# Side-chain changes in a minibinder against Campylobacter RelE

The target is RelE from Campylobacter: MYKIAIKRSADKQLDKISKCDLRAALKIRTFLKELEKVENPFATNNAEKMQGYDNRWRWRVGIHYRIIGLKQDEILTIEIIEISSREKAY

The starting binder is: GVLTMKEVEKLQDYLFDLYVIMQKEIRKNFSPEEAKKYQKELSYVFENYVMDFIVDLKQEAREAEQ

Predicted complex (target, then binder):
Amino acid sequence: MYKIAIKRSADKQLDKISKCDLRAALKIRTFLKELEKVENPFATNNAEKMQGYDNRWRWRVGIHYRIIGLKQDEILTIEIIEISSREKAY
Amino acid sequence: GVLTMKEVEKLQDYLFDLYVIMQKEIRKNFSPEEAKKYQKELSYVFENYVMDFIVDLKQEAREAEQ
């Protein structure tokens, strides 16, 4: 079980999404709350370790959005560093 | 019983639709200043109570599927 911490820049990205795509923002916020409750947030169907990084993971949310976070096992925390649209959502 | 993940996701979709409608109606029916205040209050209630309820239901559905 991991705690979720959100970097200020990612929080600002989510605020911008709330203004232009409210329904997607609701999905993202609900998903972040879900991640705090699951036993292994890196084993969810929508989770993927990013190639070329030791501790960087991404989660797909809906058709158009993704969340990028840093896995910090020593403090049992995921630091969310980016919340943005997926350029190719297929 | 316990709702399945599919049933919870359907409930989530209804609640999100209702929330969007409510935010739109507030924007339409109040001055910009009043609308901003009421929209913030609605967002607070939704994020702190409704979303937590949805998340709890999803957790129950996951545990039942083990």

All structures and binding effects here are model predictions, and experiments might show something different.

## 1. Q12V and F16L

With Q12V and F16L in the binder's first helix, predicted affinity is lower. V12 loses a marginal contact with target T30, while L16 keeps the phenylalanine's packing against target L26 and K27 and adds R23. Elsewhere, binder I54 gains target T30, but contacts with target L22, K33 and E34 disappear. Neither change can be blamed alone, and the starting sequence remains the working design.

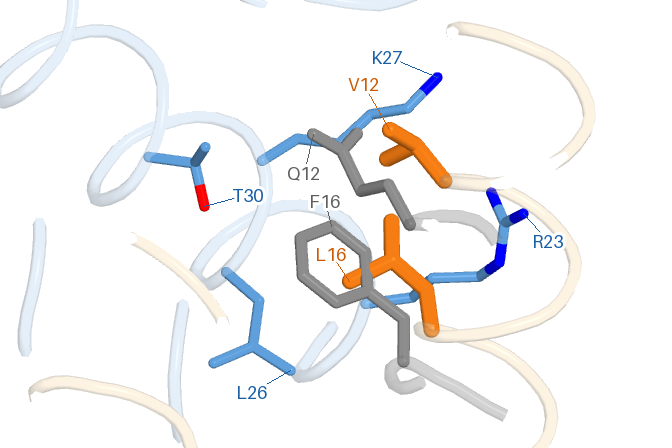
F16L and Q12V beside target R23, L26, K27 and T30, with old side chains gray, new ones orange and target residues blue. Throughout, dashed lines are the polar contacts of just the one model drawn; a bond that most other predictions lack is treated as absent in the text.

## 2. F46H

F46H, in the second helix, is predicted to be harmful. Phenylalanine rests against target L26, whereas histidine hydrogen-bonds to target E34 in a different binding pose. The polar ring probably suits that hydrophobic spot less well, and the change is dropped.

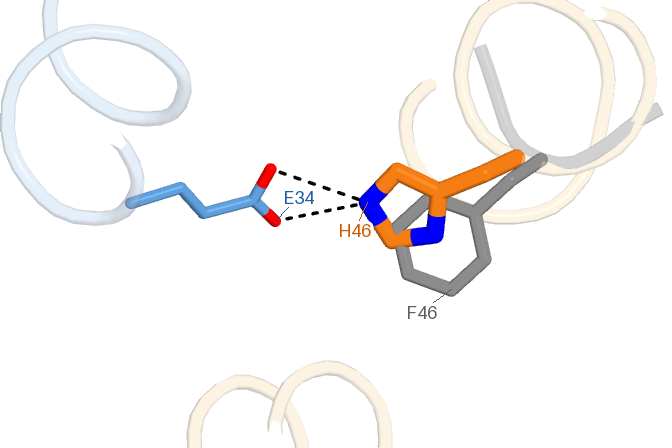
F46H with target E34, the binders superimposed.

## 3. M51L and R62A

Together, M51L and R62A give higher predicted affinity. In the second helix, methionine touches target L26, R29 and K33, but leucine reaches only K33. A62 gives up a salt bridge to target E34 and packing against V38. These losses do not explain the improvement. The mutant becomes the working design.

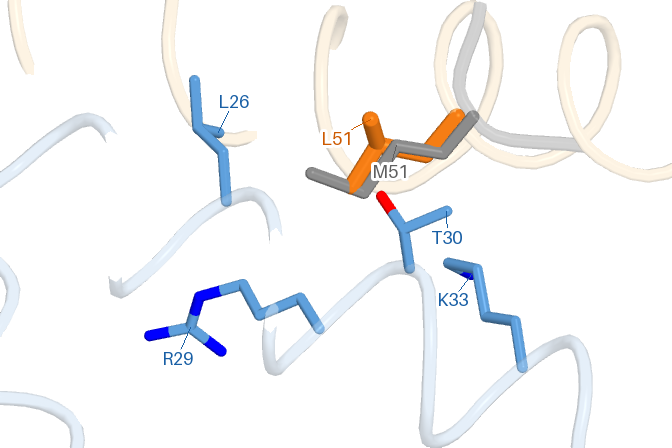
M51L near target L26, R29, T30 and K33.

## 4. F16V and E47Q

F16V with E47Q is predicted to be very harmful. In the working design, F16 lies against target R23, L26 and K27, and E47 pairs with target R29. Valine is shorter and less suited to a helix, and glutamine is uncharged, so both contacts may suffer. The mutant cannot be placed reliably on the target and is set aside.

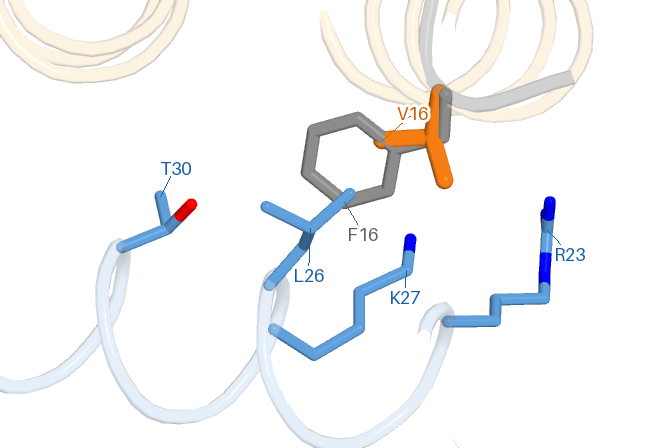
F16V near target R23, L26, K27 and T30.

## 5. F46P

For F46P, predicted affinity is lower. Proline still touches target L26, but the neighboring binder E47 loses its packing against target R29 and its backbone hydrogen bond to K33. Lacking an amide hydrogen, proline plausibly distorts the second helix. The binder keeps F46.

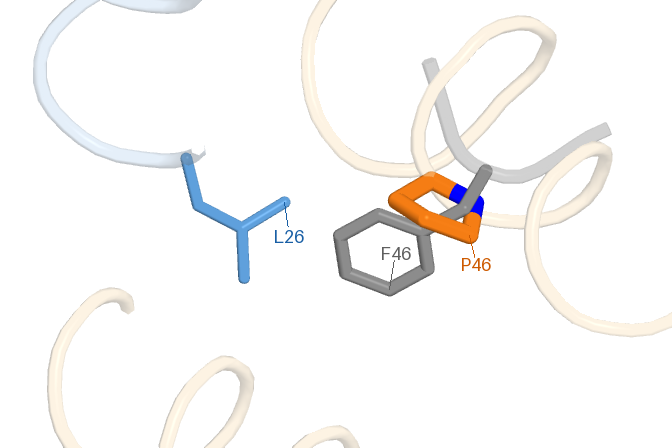
F46P beside target L26.

## 6. D13G and F46R

Combining D13G and F46R makes predicted affinity much lower. Glycine cannot replace the aspartate's salt bridge to target R23, and arginine puts a charge where phenylalanine meets target L26. Either could be costly, though no dependable structure emerges to show how. Both changes are discarded.

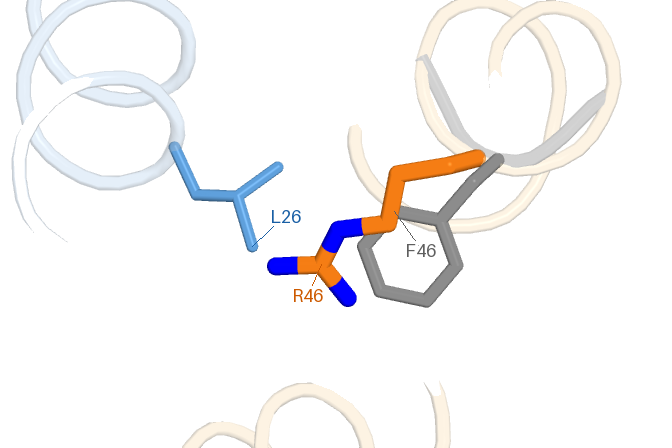
F46R with target L26, overlaid on the earlier pose.

## 7. L51H and V55N

The pair L51H and V55N is predicted to be strongly harmful. Binder L51 and V55 both lie against target K33, with V55 also reaching E34 and K37. Their polar replacements hydrogen-bond to target E34, the binder shifts, and salt bridges from binder D52 and K58 break. The new hydrogen bonds apparently cannot make up for these losses, so the working design stands.

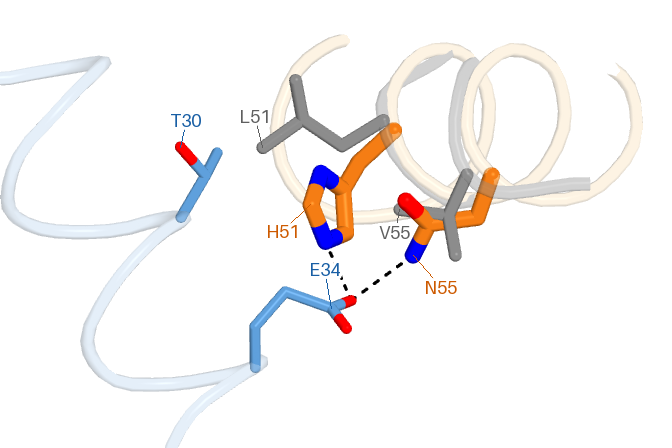
L51H and V55N with target T30 and E34, the binders superimposed.

## 8. F16L and Y19E

When F16L accompanies Y19E, predicted affinity is far lower. Binder Y19 normally covers target L22 and L26, next to the surface held by binder F16. A carboxylate is probably a poor partner for those leucines, but the mutant's placement is uncertain and the two effects are not separated. Neither change is kept.

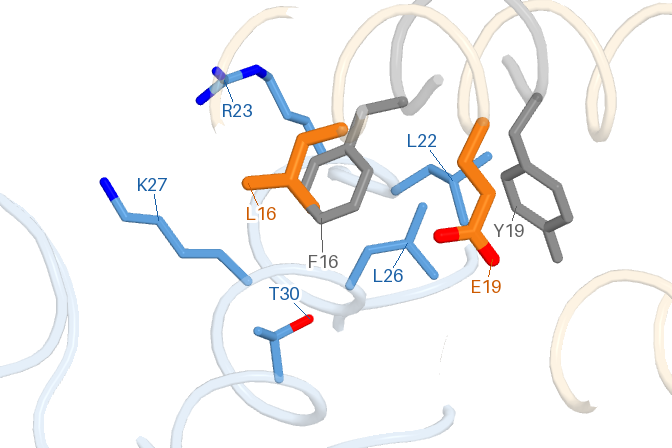
F16L and Y19E near target L22, R23, L26, K27 and T30.

## 9. L51A

L51A is predicted to be helpful. Leucine contacts only target K33, while alanine fits against both T30 and K33. Binder F16 also gains target T30, and binder V20 gains target R23, although binder E47 loses its backbone hydrogen bond. A smaller side chain may let both helices settle closer to the target. A51 enters the working design.

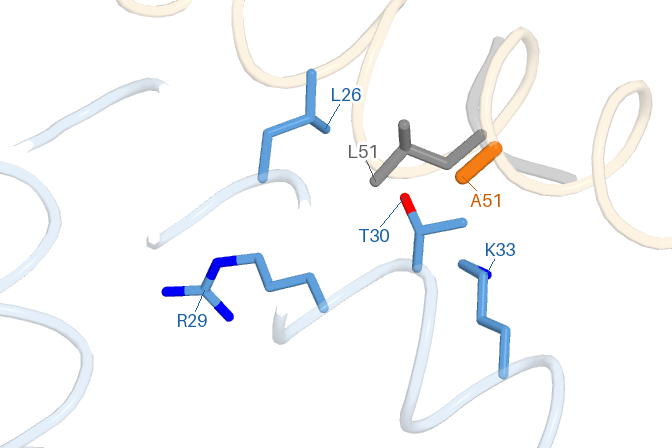
L51A near target L26, R29, T30 and K33.

## 10. F16E and E47W

With F16E and E47W, predicted affinity is much lower. Binder F16 now spans target R23, L26, K27 and T30, and glutamate offers less nonpolar surface to cover them. Tryptophan cannot supply the charge that pairs binder E47 with target R29. No convincing complex is found, and the mutant is dropped.

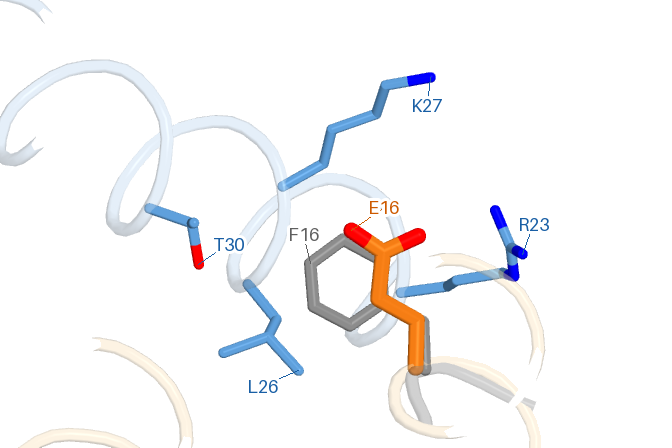
F16E with target R23, L26, K27 and T30, overlaid on the earlier pose.

## 11. Q12S and V20R

Q12S plus V20R is predicted to be very harmful. Binder Q12 only grazes the target, while V20 sits against target L22 and R23. The mutant adopts another pose, with S12 hydrogen-bonded to the backbone of target S18. Binder R20 pairs with target D15 but also approaches the like-charged R29. Lost packing and repulsion may outweigh the new bonds, and neither change is retained.

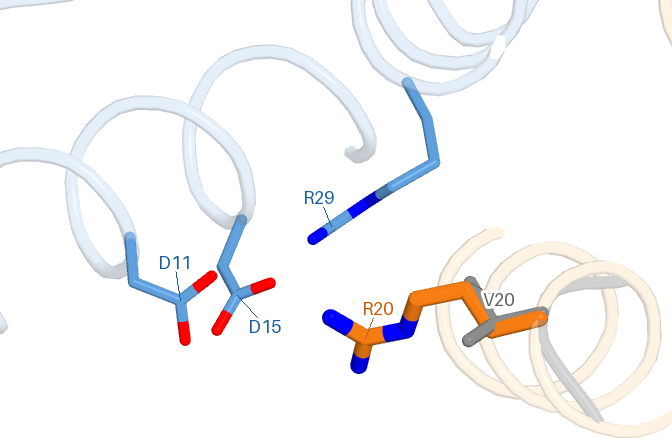
V20R with target D11, D15 and R29, the binders superimposed.

## 12. F16I, K40A and E47L

The mutant carrying F16I, K40A and E47L has far lower predicted affinity. Binder K40 has no stable target partner, so suspicion falls on the other positions. Isoleucine may fit poorly around target L26, and leucine cannot form a salt bridge with target R29. Without a reliable structure this remains inference. The working design is unchanged.

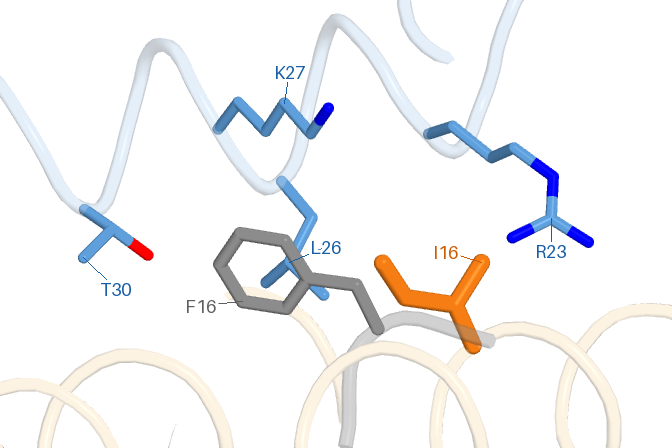
F16I near target R23, L26, K27 and T30.

## 13. F16L, D52S and A62R

With F16L, D52S and A62R, predicted affinity is higher. Binder L16 holds target R23, L26 and K27 but releases T30, which binder I54 picks up. S52 forfeits the salt bridge to target K33, and binder Q59 loosens from target K37. The restored R62 again pairs with target E34 and touches V38, which may offset those losses, though no change is isolated. All three join the working design.

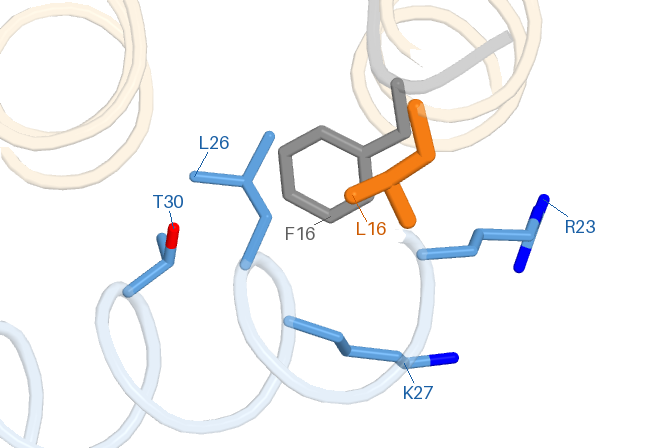
F16L near target R23, L26, K27 and T30.

## 14. Q59D and Q66V

Q59D and Q66V together are predicted to be strongly harmful. Binder Q59 only brushes target K37, and the terminal Q66 has no lasting contact, so the contacts do not explain the result. Aspartate might weaken the second helix. The mutant has no well-defined pose and is discarded.

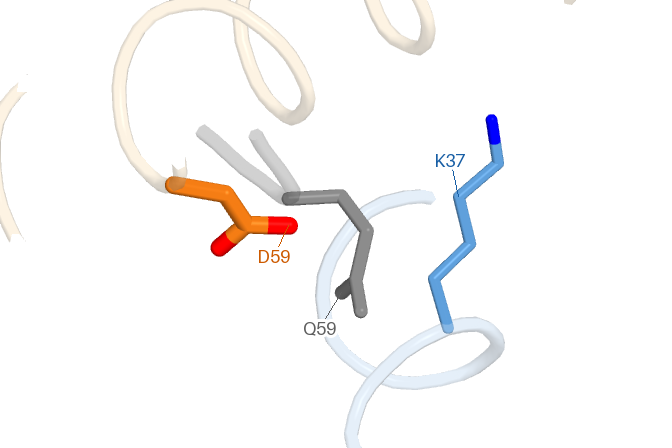
Q59D beside target K37.

## 15. E47Q, Q59E and R62W

After E47Q, Q59E and R62W, predicted affinity is much lower. Binder Q59 is peripheral, but E47 and R62 form salt bridges to target R29 and E34, respectively. Removing both charges may loosen the second helix at two separate points, although the mutant's placement is unresolved. The working design stays.

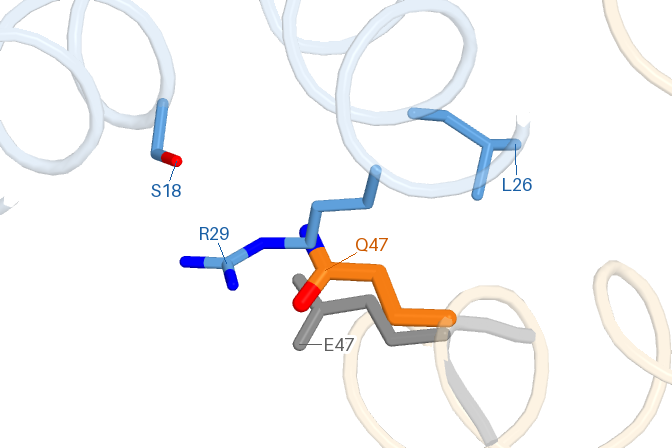
E47Q near target S18, L26 and R29.

## 16. L3P and Q12E

L3P with Q12E is predicted to be harmless, leaving affinity about the same. Binder position 3 lies in a loop with no persistent target contact before or after. E12 turns a glancing contact with target K27 into a salt bridge, perhaps too exposed to water to add much. The changes are not carried forward.

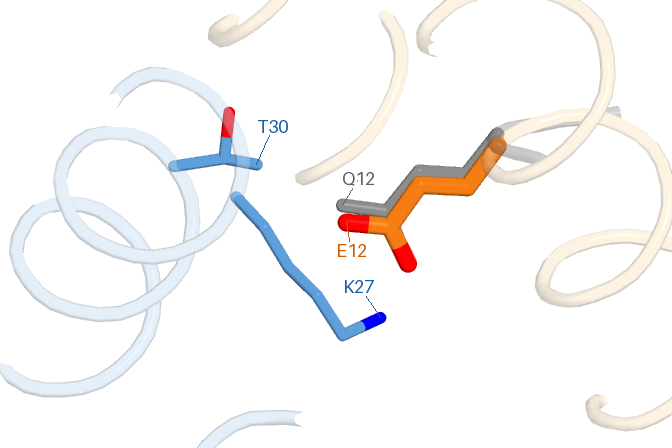
Q12E near target K27 and T30.

## 17. L16K, Q23A and F46E

L16K, Q23A and F46E give far lower predicted affinity. Binder L16 and F46 both contact target L26, so the mutant would flank that leucine with charges. Alanine also shortens the side chain that reaches target L22. Disrupted packing is a likely cause, but no trustworthy pose confirms it, and the mutant is set aside.

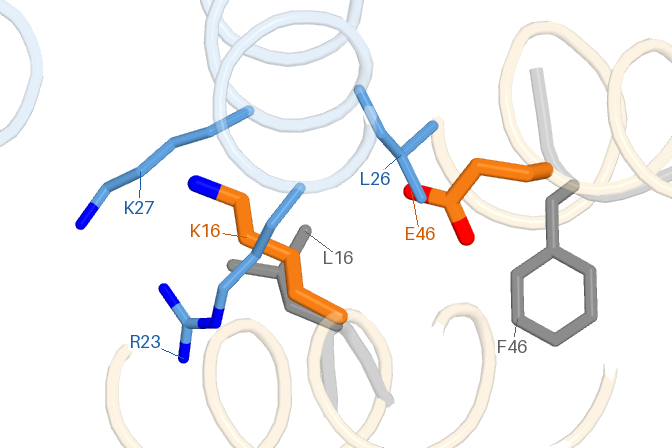
L16K and F46E with target R23, L26 and K27, overlaid on the earlier pose.

## 18. Y19M, Q23M and R62H

The combination of Y19M, Q23M and R62H is predicted to be very harmful. Binder M19 keeps target L26 but loses L22, which binder position 23 still touches. H62 loses the arginine's contacts with target E34 and V38. A regained backbone hydrogen bond between binder E47 and target K33 apparently cannot compensate, and the changes are dropped.

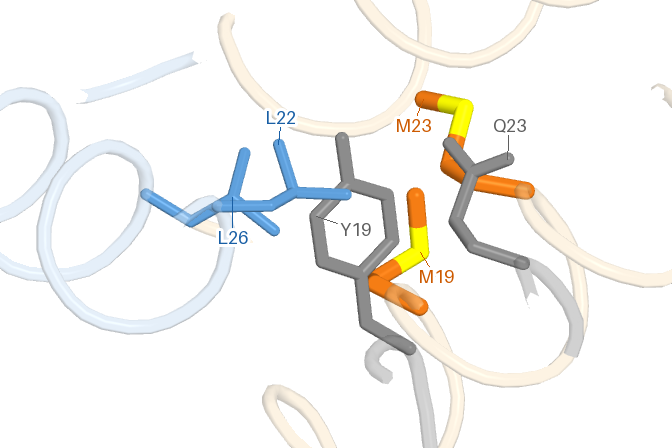
Y19M and Q23M near target L22 and L26.

## The resulting design

The best design is mutant 13, which differs from the start by F16L, M51A and D52S and has much higher predicted affinity.

Its sequence is: GVLTMKEVEKLQDYLLDLYVIMQKEIRKNFSPEEAKKYQKELSYVFENYVASFIVDLKQEAREAEQ

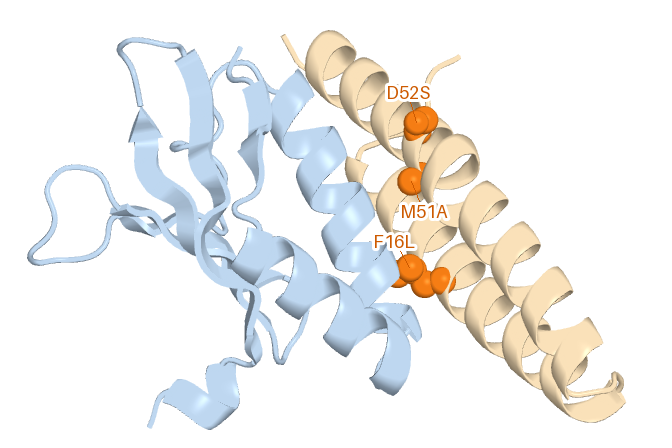
The final complex, with the target pale blue, the binder pale orange and the side chains changed by F16L, M51A and D52S as orange spheres.

## What RelE wants from a binder

The predictions favor a nonpolar center bordered by complementary charges. Binder L16, Y19 and F46 surround target L26, with leucine or phenylalanine serving at position 16. Single changes support phenylalanine over histidine or proline at 46, and alanine over leucine at 51. Binder A51, I54 and V55 extend the packing along target T30, K33, E34 and K37.

Around this center, the favored design pairs binder D13 and D17 with target R23, binder E47 with target R29, and binder K58 and R62 with target E34. Not every salt bridge appears necessary: the best design does without one at positions 12 and 52.

The predictions disfavor charged or polar replacements at binder positions 16, 19, 20, 46, 51 and 55, as well as loss of the acid at 47. Most of these warnings come from combined changes, so they apply more firmly to the pattern than to any one residue.